Mutations in an antibody Fv designed against a bacterial transcriptional regulator

The target is the anaerobic benzoate catabolism transcriptional regulator from Bacillota, possibly a single domain of it.

Target sequence: MQNDKVGSIIRKARLAHNMTQKQLADKMDISDKAISKWECGAGKPDICLILELSNVLGIDVRELLKVYEKS

Starting Fv, with heavy chain (HC) and light chain (LC) each numbered sequentially: VH: EVQLLESGGGLVQPGGSLRLSCAASGFISSFGYMNWVRQAPGKGLEWVSSIFIRSGSTYYADSVKGRFTISRDNSKNTLYLQMNSLRAEDTAVYYCAGEDKSLSMDVWGQGTTVTVSS VL: DIQMTQSPSSLSASVGDRVTITCRSSQRVFFFLNWYQQKPGKAPKLLIFVASTLQSGVPSRFRGSGSETDFTLTISGLQPEDSATYYCQQSIAYPLTFGGGTKVEIK

This is the structural model for those sequences.
Amino acid sequence: MQNDKVGSIIRKARLAHNMTQKQLADKMDISDKAISKWECGAGKPDICLILELSNVLGIDVRELLKVYEKS
Amino acid sequence: EVQLLESGGGLVQPGGSLRLSCAASGFISSFGYMNWVRQAPGKGLEWVSSIFIRSGSTYYADSVKGRFTISRDNSKNTLYLQMNSLRAEDTAVYYCAGEDKSLSMDVWGQGTTVTVSS
Amino acid sequence: DIQMTQSPSSLSASVGDRVTITCRSSQRVFFFLNWYQQKPGKAPKLLIFVASTLQSGVPSRFRGSGSETDFTLTISGLQPEDSATYYCQQSIAYPLTFGGGTKVEIK
């Protein structure tokens, strides 16, 4: 639900940079399994990773932060 | 080290317009966001507008939506605030501020004063 | 919108005192809370970001703490140059919002 919105934002931004999930994972020093889970809505990034993720992908970080709203 | 310098403030009648400029000594692309923040005489800080530098997406306080337009020119390293339909309550010192990756306004200009008076 | 409530609105303290300023948000902001110092006639200056991290060049007598909705700025060993107004600010959501400010005066 909210994870689907975050997953869509991540996927769209990653593809706009012509990156594979592994390339993004390598830039963030994490598993590409984690990227895959986020993009398909099976999980969400730890809030501590949000700033780095937004920086690597050039996303407005506040759009990602909406997934943590109310929770 | 990036430094910011605002200009364009002055005295204007209600209904008038002004354009504020914020010149940067370095690349504004080194910021994630640029902001305008204002402070009315004797009052606190009020966020006015932001621009997300990478995409150019813009955001406004409700009090200025439809009247103010934030923009930037990356080639001139300059941020702008076009202020139309000015009102007495827009009287303030206007600061530009650069926002880093930690979502904090770590670089501020000295401010430029806008006075809206009959 | 996220309202930021600072207390007290003003205080008077002696050099060397421990001063505590609180900031409460109306919604959860996690650690996306900044503190600024503003001296009369000057632009604000960032003191603390992400709730507890000191900005470069800020004296270690300043300390930020808290998370979620309740935050504190502490000045241990107040100095004359700390006479200023302090603002908290949430950075998680638009519209960005500041607390009402706390004016700190030296007795």

All structures and effects described here come from computational prediction, and none has been confirmed by experiment.

The first mutant carries tryptophan in place of HC Tyr59, in CDR-H2, and the mutation is predicted to be harmless. Tyrosine hydrogen bonds to target Asp60, whereas tryptophan only rests against it, and HC Phe52 loses contact with target Gly58. The hydrogen bond appears replaceable by packing, but nothing is gained, so the starting Fv remains the working design.

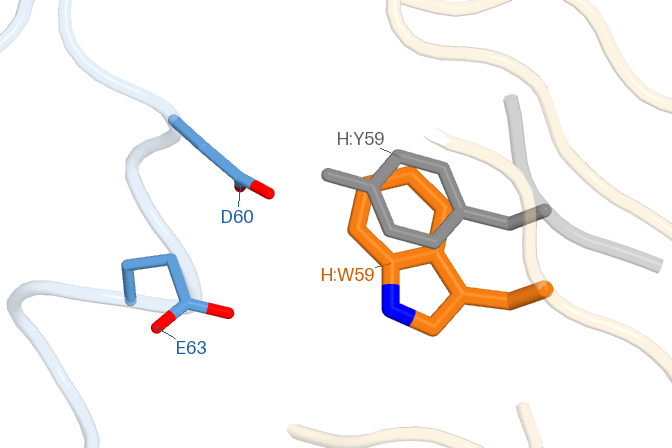
Tryptophan in place of HC Tyr59 near target Asp60 and Glu63, with the old side chain gray, the new one orange and target residues blue. The close-ups each come from a single predicted structure, whose polar contacts are dashed; a bond that most other predictions lack is treated as absent in the text.

Tyrosine in place of HC Lys101 (CDR-H3), together with arginine in place of LC Phe30 (CDR-L1), is expected to enhance affinity. Lysine touches only target Asn55, while the broader tyrosine ring covers Ser54, Asn55 and Val61. LC Arg30 keeps the contact with target Ile47 and exchanges packing on Tyr68 for a salt bridge with Glu69, although LC Ile92 leaves target Leu65. Either the wider coverage or the charge pairing could account for the gain. This mutant becomes the working design.

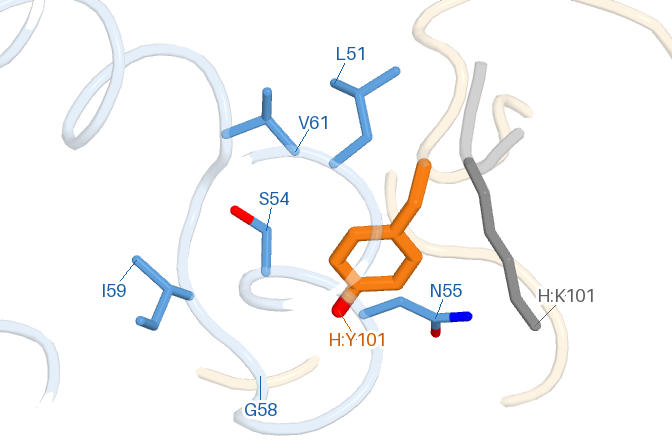
Tyrosine in place of HC Lys101, with target Ser54, Asn55 and Val61.

A mutant with glycine in place of HC Arg54 (CDR-H2) and glutamine in place of HC Tyr101 is less likely to bind, by the model. Arginine hydrogen bonds to target His17 and lies against Gly58, whereas glycine makes no lasting contact. Glutamine reaches only Asn55, giving up Ser54 and Val61. Both loops lose contact, so the cost cannot be assigned to one of them, and neither mutation is kept.

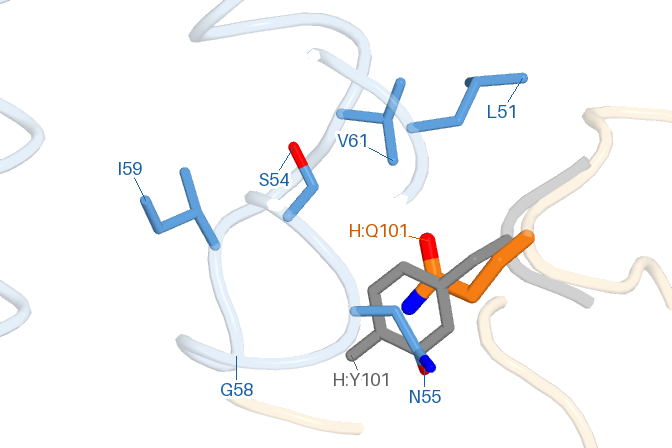
Glutamine in place of HC Tyr101, with target Ser54, Asn55 and Val61.

Proline in place of HC Arg54 is predicted to be helpful. It retains the packing on target Gly58 and forgoes the hydrogen bond to His17, which is therefore dispensable. The contacts do not explain the gain, although proline's restricted backbone may steady the loop in a way that glycine cannot. HC Pro54 enters the working design.

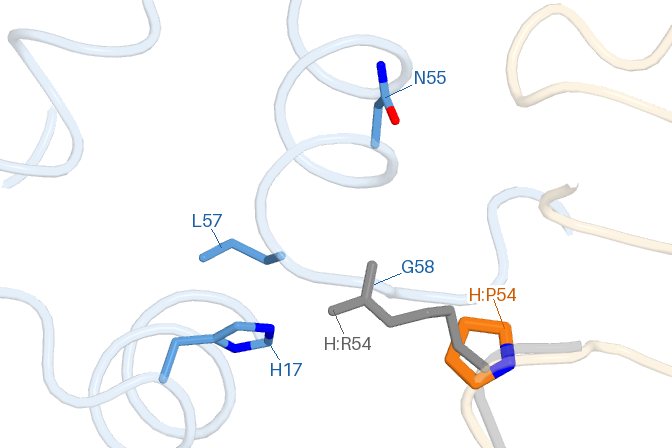
Proline in place of HC Arg54, with target His17, Asn55 and Gly58.

With arginine in place of HC Tyr33 (CDR-H1) and proline in place of LC Tyr94 (CDR-L3), the Fv is far less likely to bind, by the model. HC Tyr33 hydrogen bonds to target Asp60 and the Val61 backbone, and LC Tyr94 both hydrogen bonds to and lies against target Arg62. The mutant cannot be placed reliably on the target, so its contacts are unknown. Removing both rings from this short target segment may leave too little to anchor the Fv. The pair is discarded.

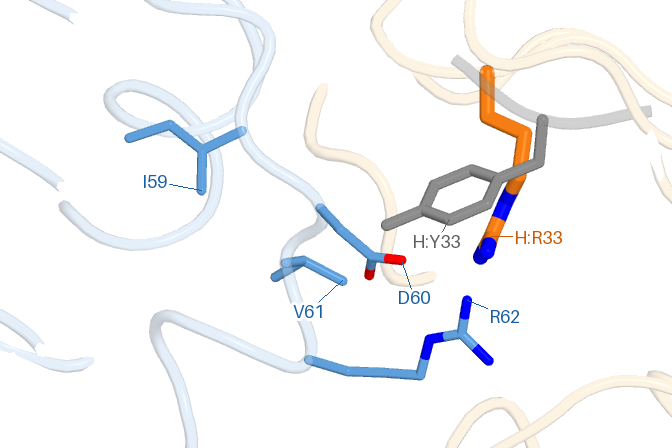
Arginine in place of HC Tyr33, with target Asp60, Val61 and Arg62.

Asparagine in place of HC Asp100 (CDR-H3) and glutamate in place of LC Tyr94 are together expected to enhance affinity. Neither residue at HC position 100 engages the target consistently. LC Glu94 preserves the packing on target Arg62 and turns the hydrogen bond into a salt bridge, despite the like charge of target Glu63 nearby. HC Tyr33 also gains packing on Val61 and Arg62 and a hydrogen bond to the Arg62 backbone. The salt bridge is a plausible cause, though its effect is not isolated. Both mutations join the working design.

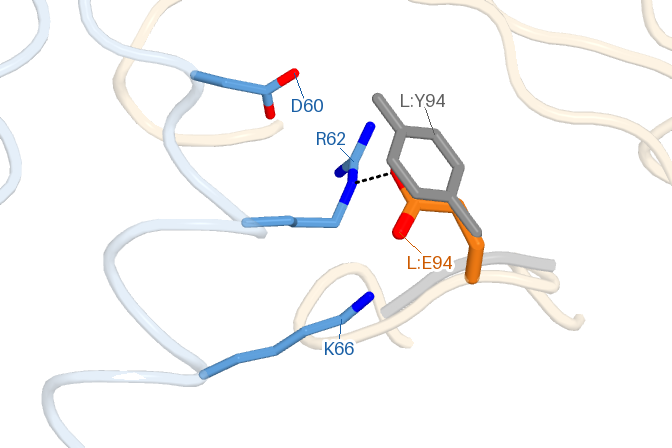
Glutamate in place of LC Tyr94, with target Asp60, Arg62 and Lys66.

Isoleucine in place of HC Phe52, in CDR-H2, is predicted to be very harmful. The phenyl ring spans target Gly58, Ile59 and Asp60, but isoleucine reaches only Asp60, and HC Tyr33 loses its packing on Asp60 and Arg62. Hydrophobicity alone seems insufficient: a flat ring probably fits this target loop better and supports the neighboring tyrosine. Phenylalanine stays.

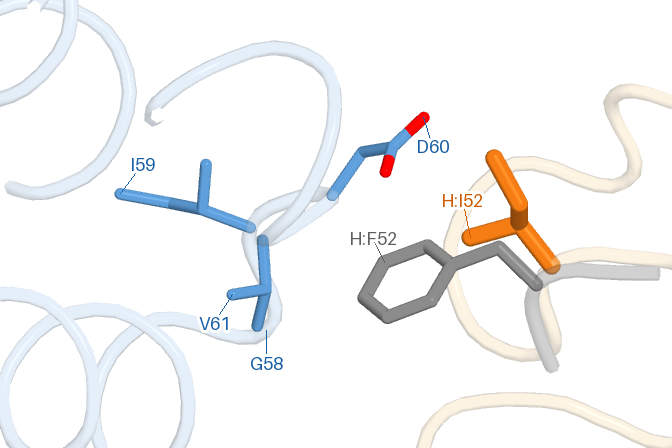
Isoleucine in place of HC Phe52, with target Gly58, Ile59 and Asp60.

The next mutant has lysine in place of HC Ser57 (CDR-H2) and leucine in place of HC Tyr101, and is expected to reduce affinity sharply. Serine only grazes target Asp60, while lysine forms a salt bridge with Glu63. Leucine holds Asn55 and Val61 but misses Ser54. Elsewhere, HC Tyr33 loses packing on target Val61, HC Pro54 leaves Gly58, and LC Phe31 gains Cys48. The added salt bridge apparently cannot offset the looser HC packing, and the working design is unchanged.

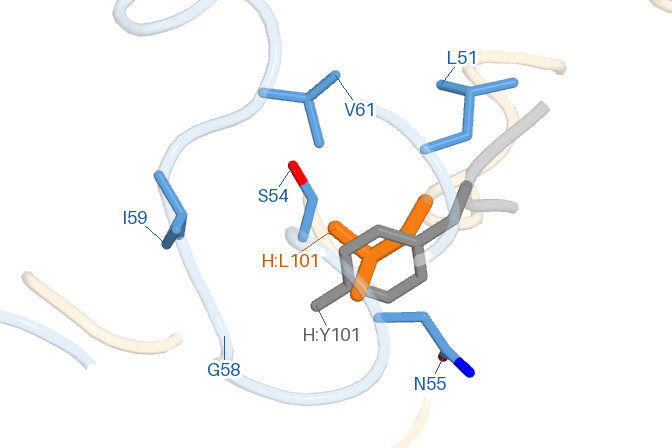
Leucine in place of HC Tyr101, with target Ser54, Asn55 and Val61.

Aspartate in place of HC Tyr101, combined with proline in place of HC Leu103, both in CDR-H3, makes the Fv much less likely to bind, by the model. The original side chains converge on target Val61, with leucine also against Arg62. No dependable binding position emerges for the mutant. A charge may suit this partly hydrophobic surface poorly, and proline may distort the loop. Neither is retained.

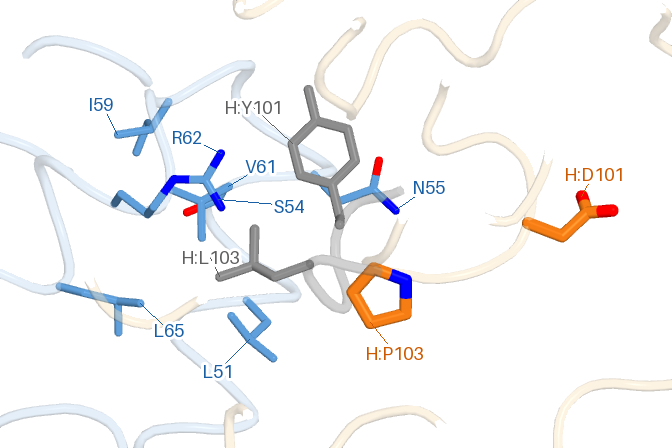
Aspartate in place of HC Tyr101 and proline in place of HC Leu103, overlaid on the earlier pose near target Asn55, Val61 and Arg62.

Phenylalanine in place of HC Tyr101 and glycine in place of HC Ser102 are predicted to be strongly harmful as a pair. The Fv shifts on the target. Phenylalanine lies against Gly58 instead of the Ser54 and Asn55 patch, and its backbone hydrogen bonds to that of Val61. Where serine brushes target Leu51, the glycine backbone bonds to Asp60 and Arg62. HC Tyr33 trades its hydrogen bonds with Asp60 and Val61 for others with Glu63 and Lys66. Either the missing hydroxyls or a more flexible loop could permit this less favorable arrangement, which is not carried forward.

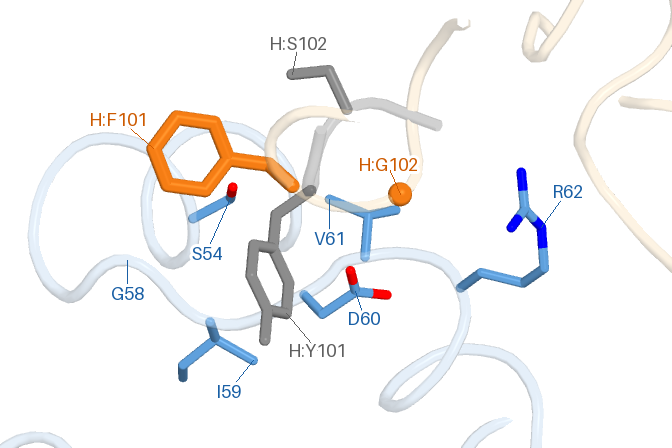
Phenylalanine in place of HC Tyr101 and glycine in place of HC Ser102, with the old binder overlaid on the new pose near target Gly58, Asp60, Val61 and Arg62.

Lysine in place of HC Tyr33, with tyrosine in place of HC Phe52, is expected to reduce affinity greatly. The original rings together cover the target from Gly58 to Arg62, and the mutant's placement is too uncertain to yield contacts. Lysine could in principle pair with Asp60, but it lacks a flat packing face, and the added hydroxyl at HC position 52 may be hard to accommodate. Both are dropped.

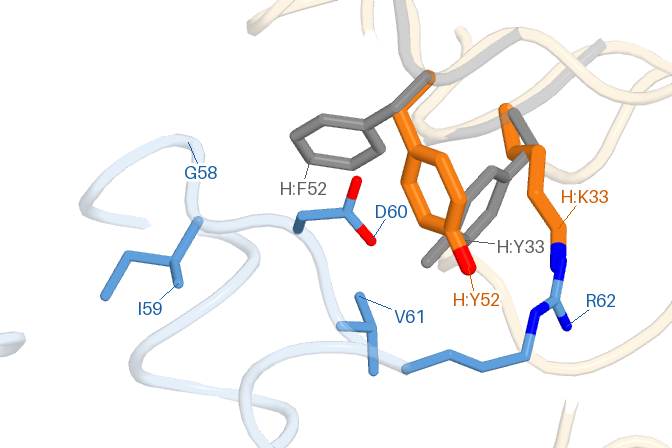
Lysine in place of HC Tyr33 and tyrosine in place of HC Phe52, overlaid on the earlier pose along target Gly58 to Arg62.

Valine in place of LC Ser91, in CDR-L3, is predicted to be harmless. This position hydrogen bonds to target Arg62 through its backbone, which probably explains why the side chain can change. The bond persists, although HC Pro54 loses packing on target Gly58 and LC Glu94 on Arg62. The working design keeps serine.

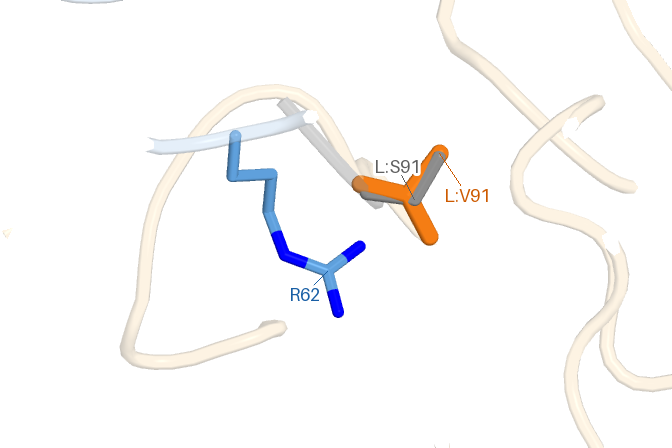
Valine in place of LC Ser91, with target Arg62.

A mutant bearing valine in place of HC Tyr33 and isoleucine in place of HC Phe52 is far less likely to bind, by the model. The rings that cover target Gly58 to Arg62 are gone, and no trustworthy complex is obtained. Isoleucine is already costly alone, so valine's share is unknown, though its side chain cannot hydrogen bond to Asp60. The mutant is set aside.

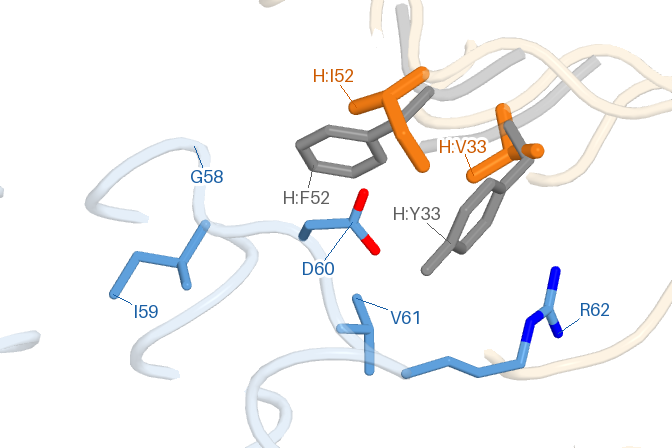
Valine in place of HC Tyr33 and isoleucine in place of HC Phe52, overlaid on the earlier pose along target Gly58 to Arg62.

Phenylalanine in place of LC Arg30, alongside glycine in place of LC Ala93 (CDR-L3), is expected to reduce affinity. The ring still meets target Ile47 and Glu69 but cannot form the salt bridge, and LC Arg28 loses its own bridge to Glu69. LC Phe31 gains target Cys48, while HC Pro54 leaves Gly58. Alanine and glycine alike have only marginal contact with target Arg62. Lost charge pairing is the likelier cause, although glycine could also loosen CDR-L3. Neither mutation is adopted.

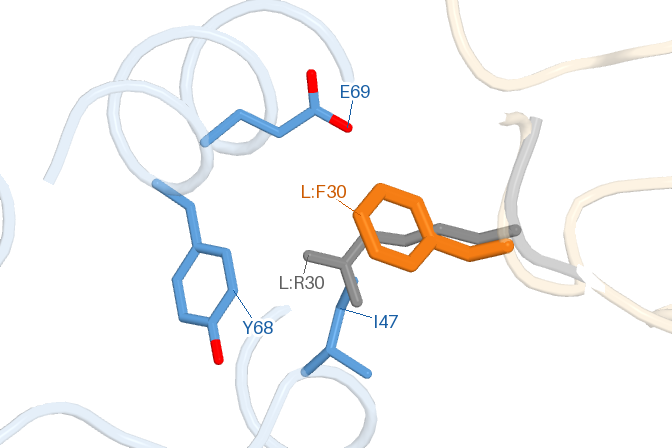
Phenylalanine in place of LC Arg30, with target Ile47, Tyr68 and Glu69.

Tyrosine in place of HC Phe52, paired with valine in place of HC Leu103, is predicted to be very harmful. The model finds no convincing way to seat this mutant. The hydroxyl may crowd target Gly58 to Asp60, and valine may be too short to match leucine's reach to Val61 and Arg62. Both mutants containing HC Tyr52 fare badly, but each has a second mutation. The working design stands.

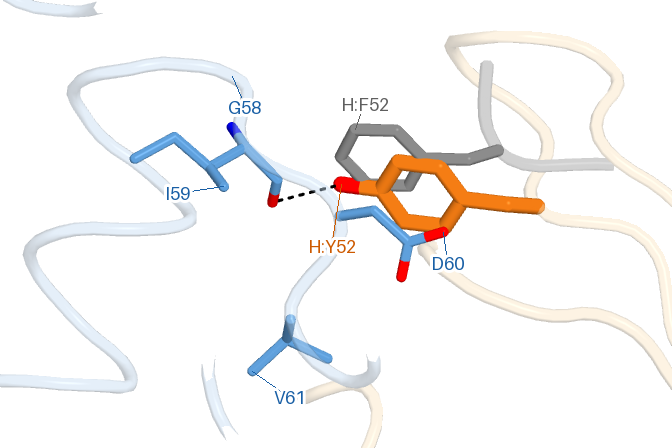
Tyrosine in place of HC Phe52, with target Gly58, Ile59 and Asp60.

With threonine in place of HC Ser102 and asparagine in place of LC Leu96 (CDR-L3), the Fv is less likely to bind, by the model. Threonine, like serine, only skims target Leu51. Leucine lies against target Arg62, whereas asparagine hardly reaches it. This suggests that the arginine benefits from nonpolar support as well as charge partners, though threonine may contribute to the loss. The pair is not kept.

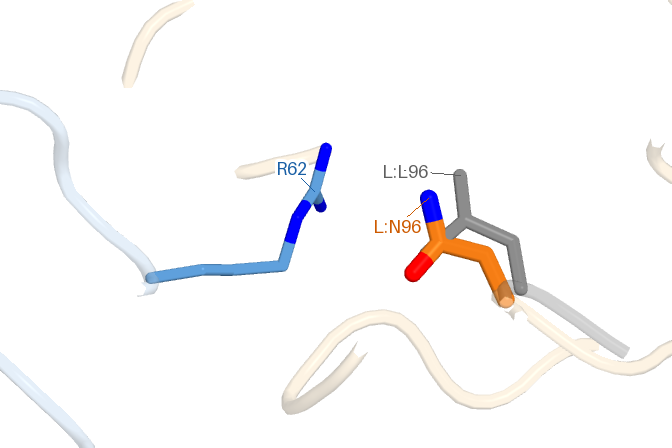
Asparagine in place of LC Leu96, with target Arg62.

Glycine in place of HC Tyr101 is expected to reduce affinity. Coverage of target Ser54, Asn55 and Val61 shrinks to faint contact with Leu51 and Asn55, and HC Pro54 leaves Gly58. New contacts from HC Leu103 to target Leu51 and from LC Phe31 to Cys48 do not compensate. This single mutation shows that tyrosine contributes in its own right, probably by covering that surface, and it is retained.

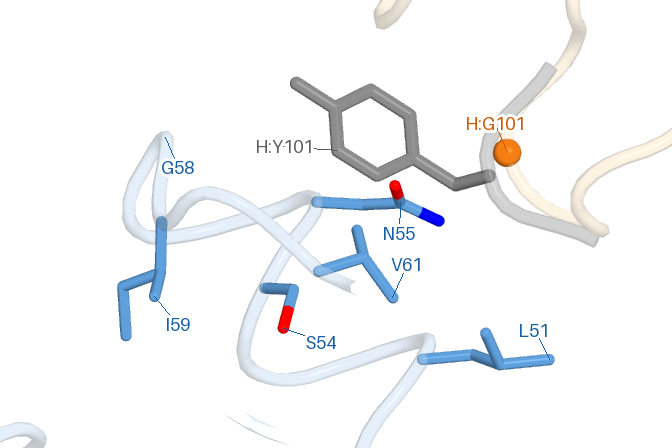
Glycine in place of HC Tyr101, with target Leu51, Ser54, Asn55 and Val61.

Histidine in place of HC Tyr33 is predicted to be harmless. It hydrogen bonds to target Asp60 and Arg62, although it lacks tyrosine's packing and the bond to the Val61 backbone. HC Tyr101 moves from target Val61 toward Gly58, which HC Pro54 vacates, and LC Arg30 loses packing on Glu69. A ring capable of hydrogen bonding may be enough here. With no gain, tyrosine remains.

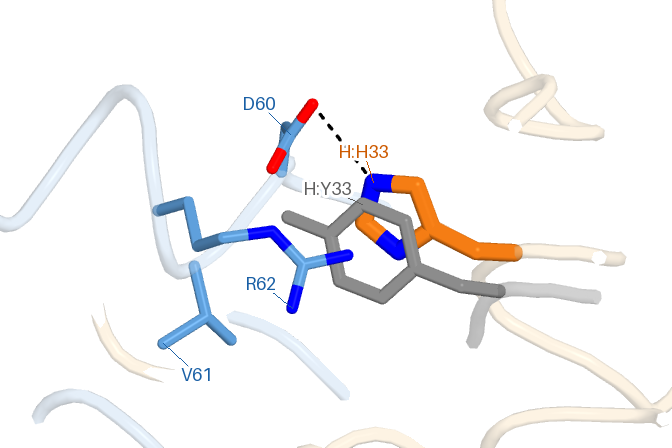
Histidine in place of HC Tyr33, with target Asp60, Val61 and Arg62.

The best design overall is the working design with HC Pro54, Asn100 and Tyr101 and LC Arg30 and Glu94. Its interface is predicted with confidence, and it is far more likely to bind than the starting Fv, by the model.

Final sequence: VH: EVQLLESGGGLVQPGGSLRLSCAASGFISSFGYMNWVRQAPGKGLEWVSSIFIPSGSTYYADSVKGRFTISRDNSKNTLYLQMNSLRAEDTAVYYCAGENYSLSMDVWGQGTTVTVSS VL: DIQMTQSPSSLSASVGDRVTITCRSSQRVRFFLNWYQQKPGKAPKLLIFVASTLQSGVPSRFRGSGSETDFTLTISGLQPEDSATYYCQQSIAEPLTFGGGTKVEIK

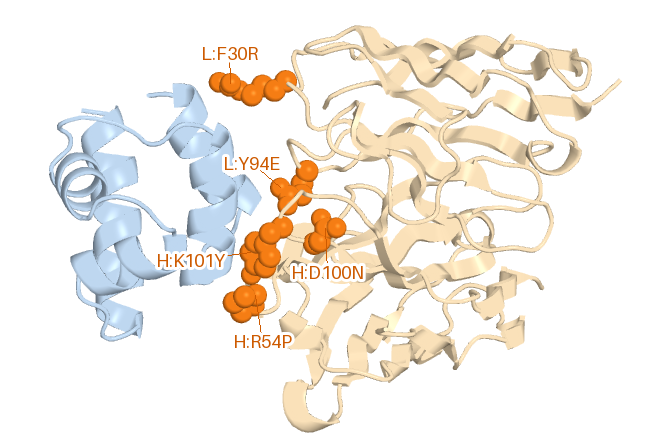
The whole final complex, with the target pale blue, the binder pale orange and side chains that differ from the start as orange spheres.

The predictions favor a binder centered on target Gly58 to Arg62. That segment is best met by phenylalanine at HC position 52 and a hydrogen-bonding ring, tyrosine or histidine, at HC position 33, with proline preferred over arginine at HC position 54. Tyrosine at HC position 101 covers target Ser54, Asn55 and Val61. Target Arg62 appears to want acidic partners, HC Glu99 and LC Glu94, together with nonpolar packing from HC Leu103 and LC Leu96. At the other side of the site, LC Arg28 and Arg30 pair with target Glu69, while LC Phe31 and Phe32, which are never varied, cover the hydrophobic patch of Ile47, Leu51 and Leu65.

HC position 59 tolerates tryptophan and LC position 91 tolerates valine. The predictions argue most directly against isoleucine at HC position 52 and glycine at HC position 101. From paired mutations, they also disfavor nonaromatic residues at HC position 33, tyrosine at HC position 52, other replacements of HC Tyr101, loss of the leucines beside target Arg62, and loss of the positive charge facing target Glu69.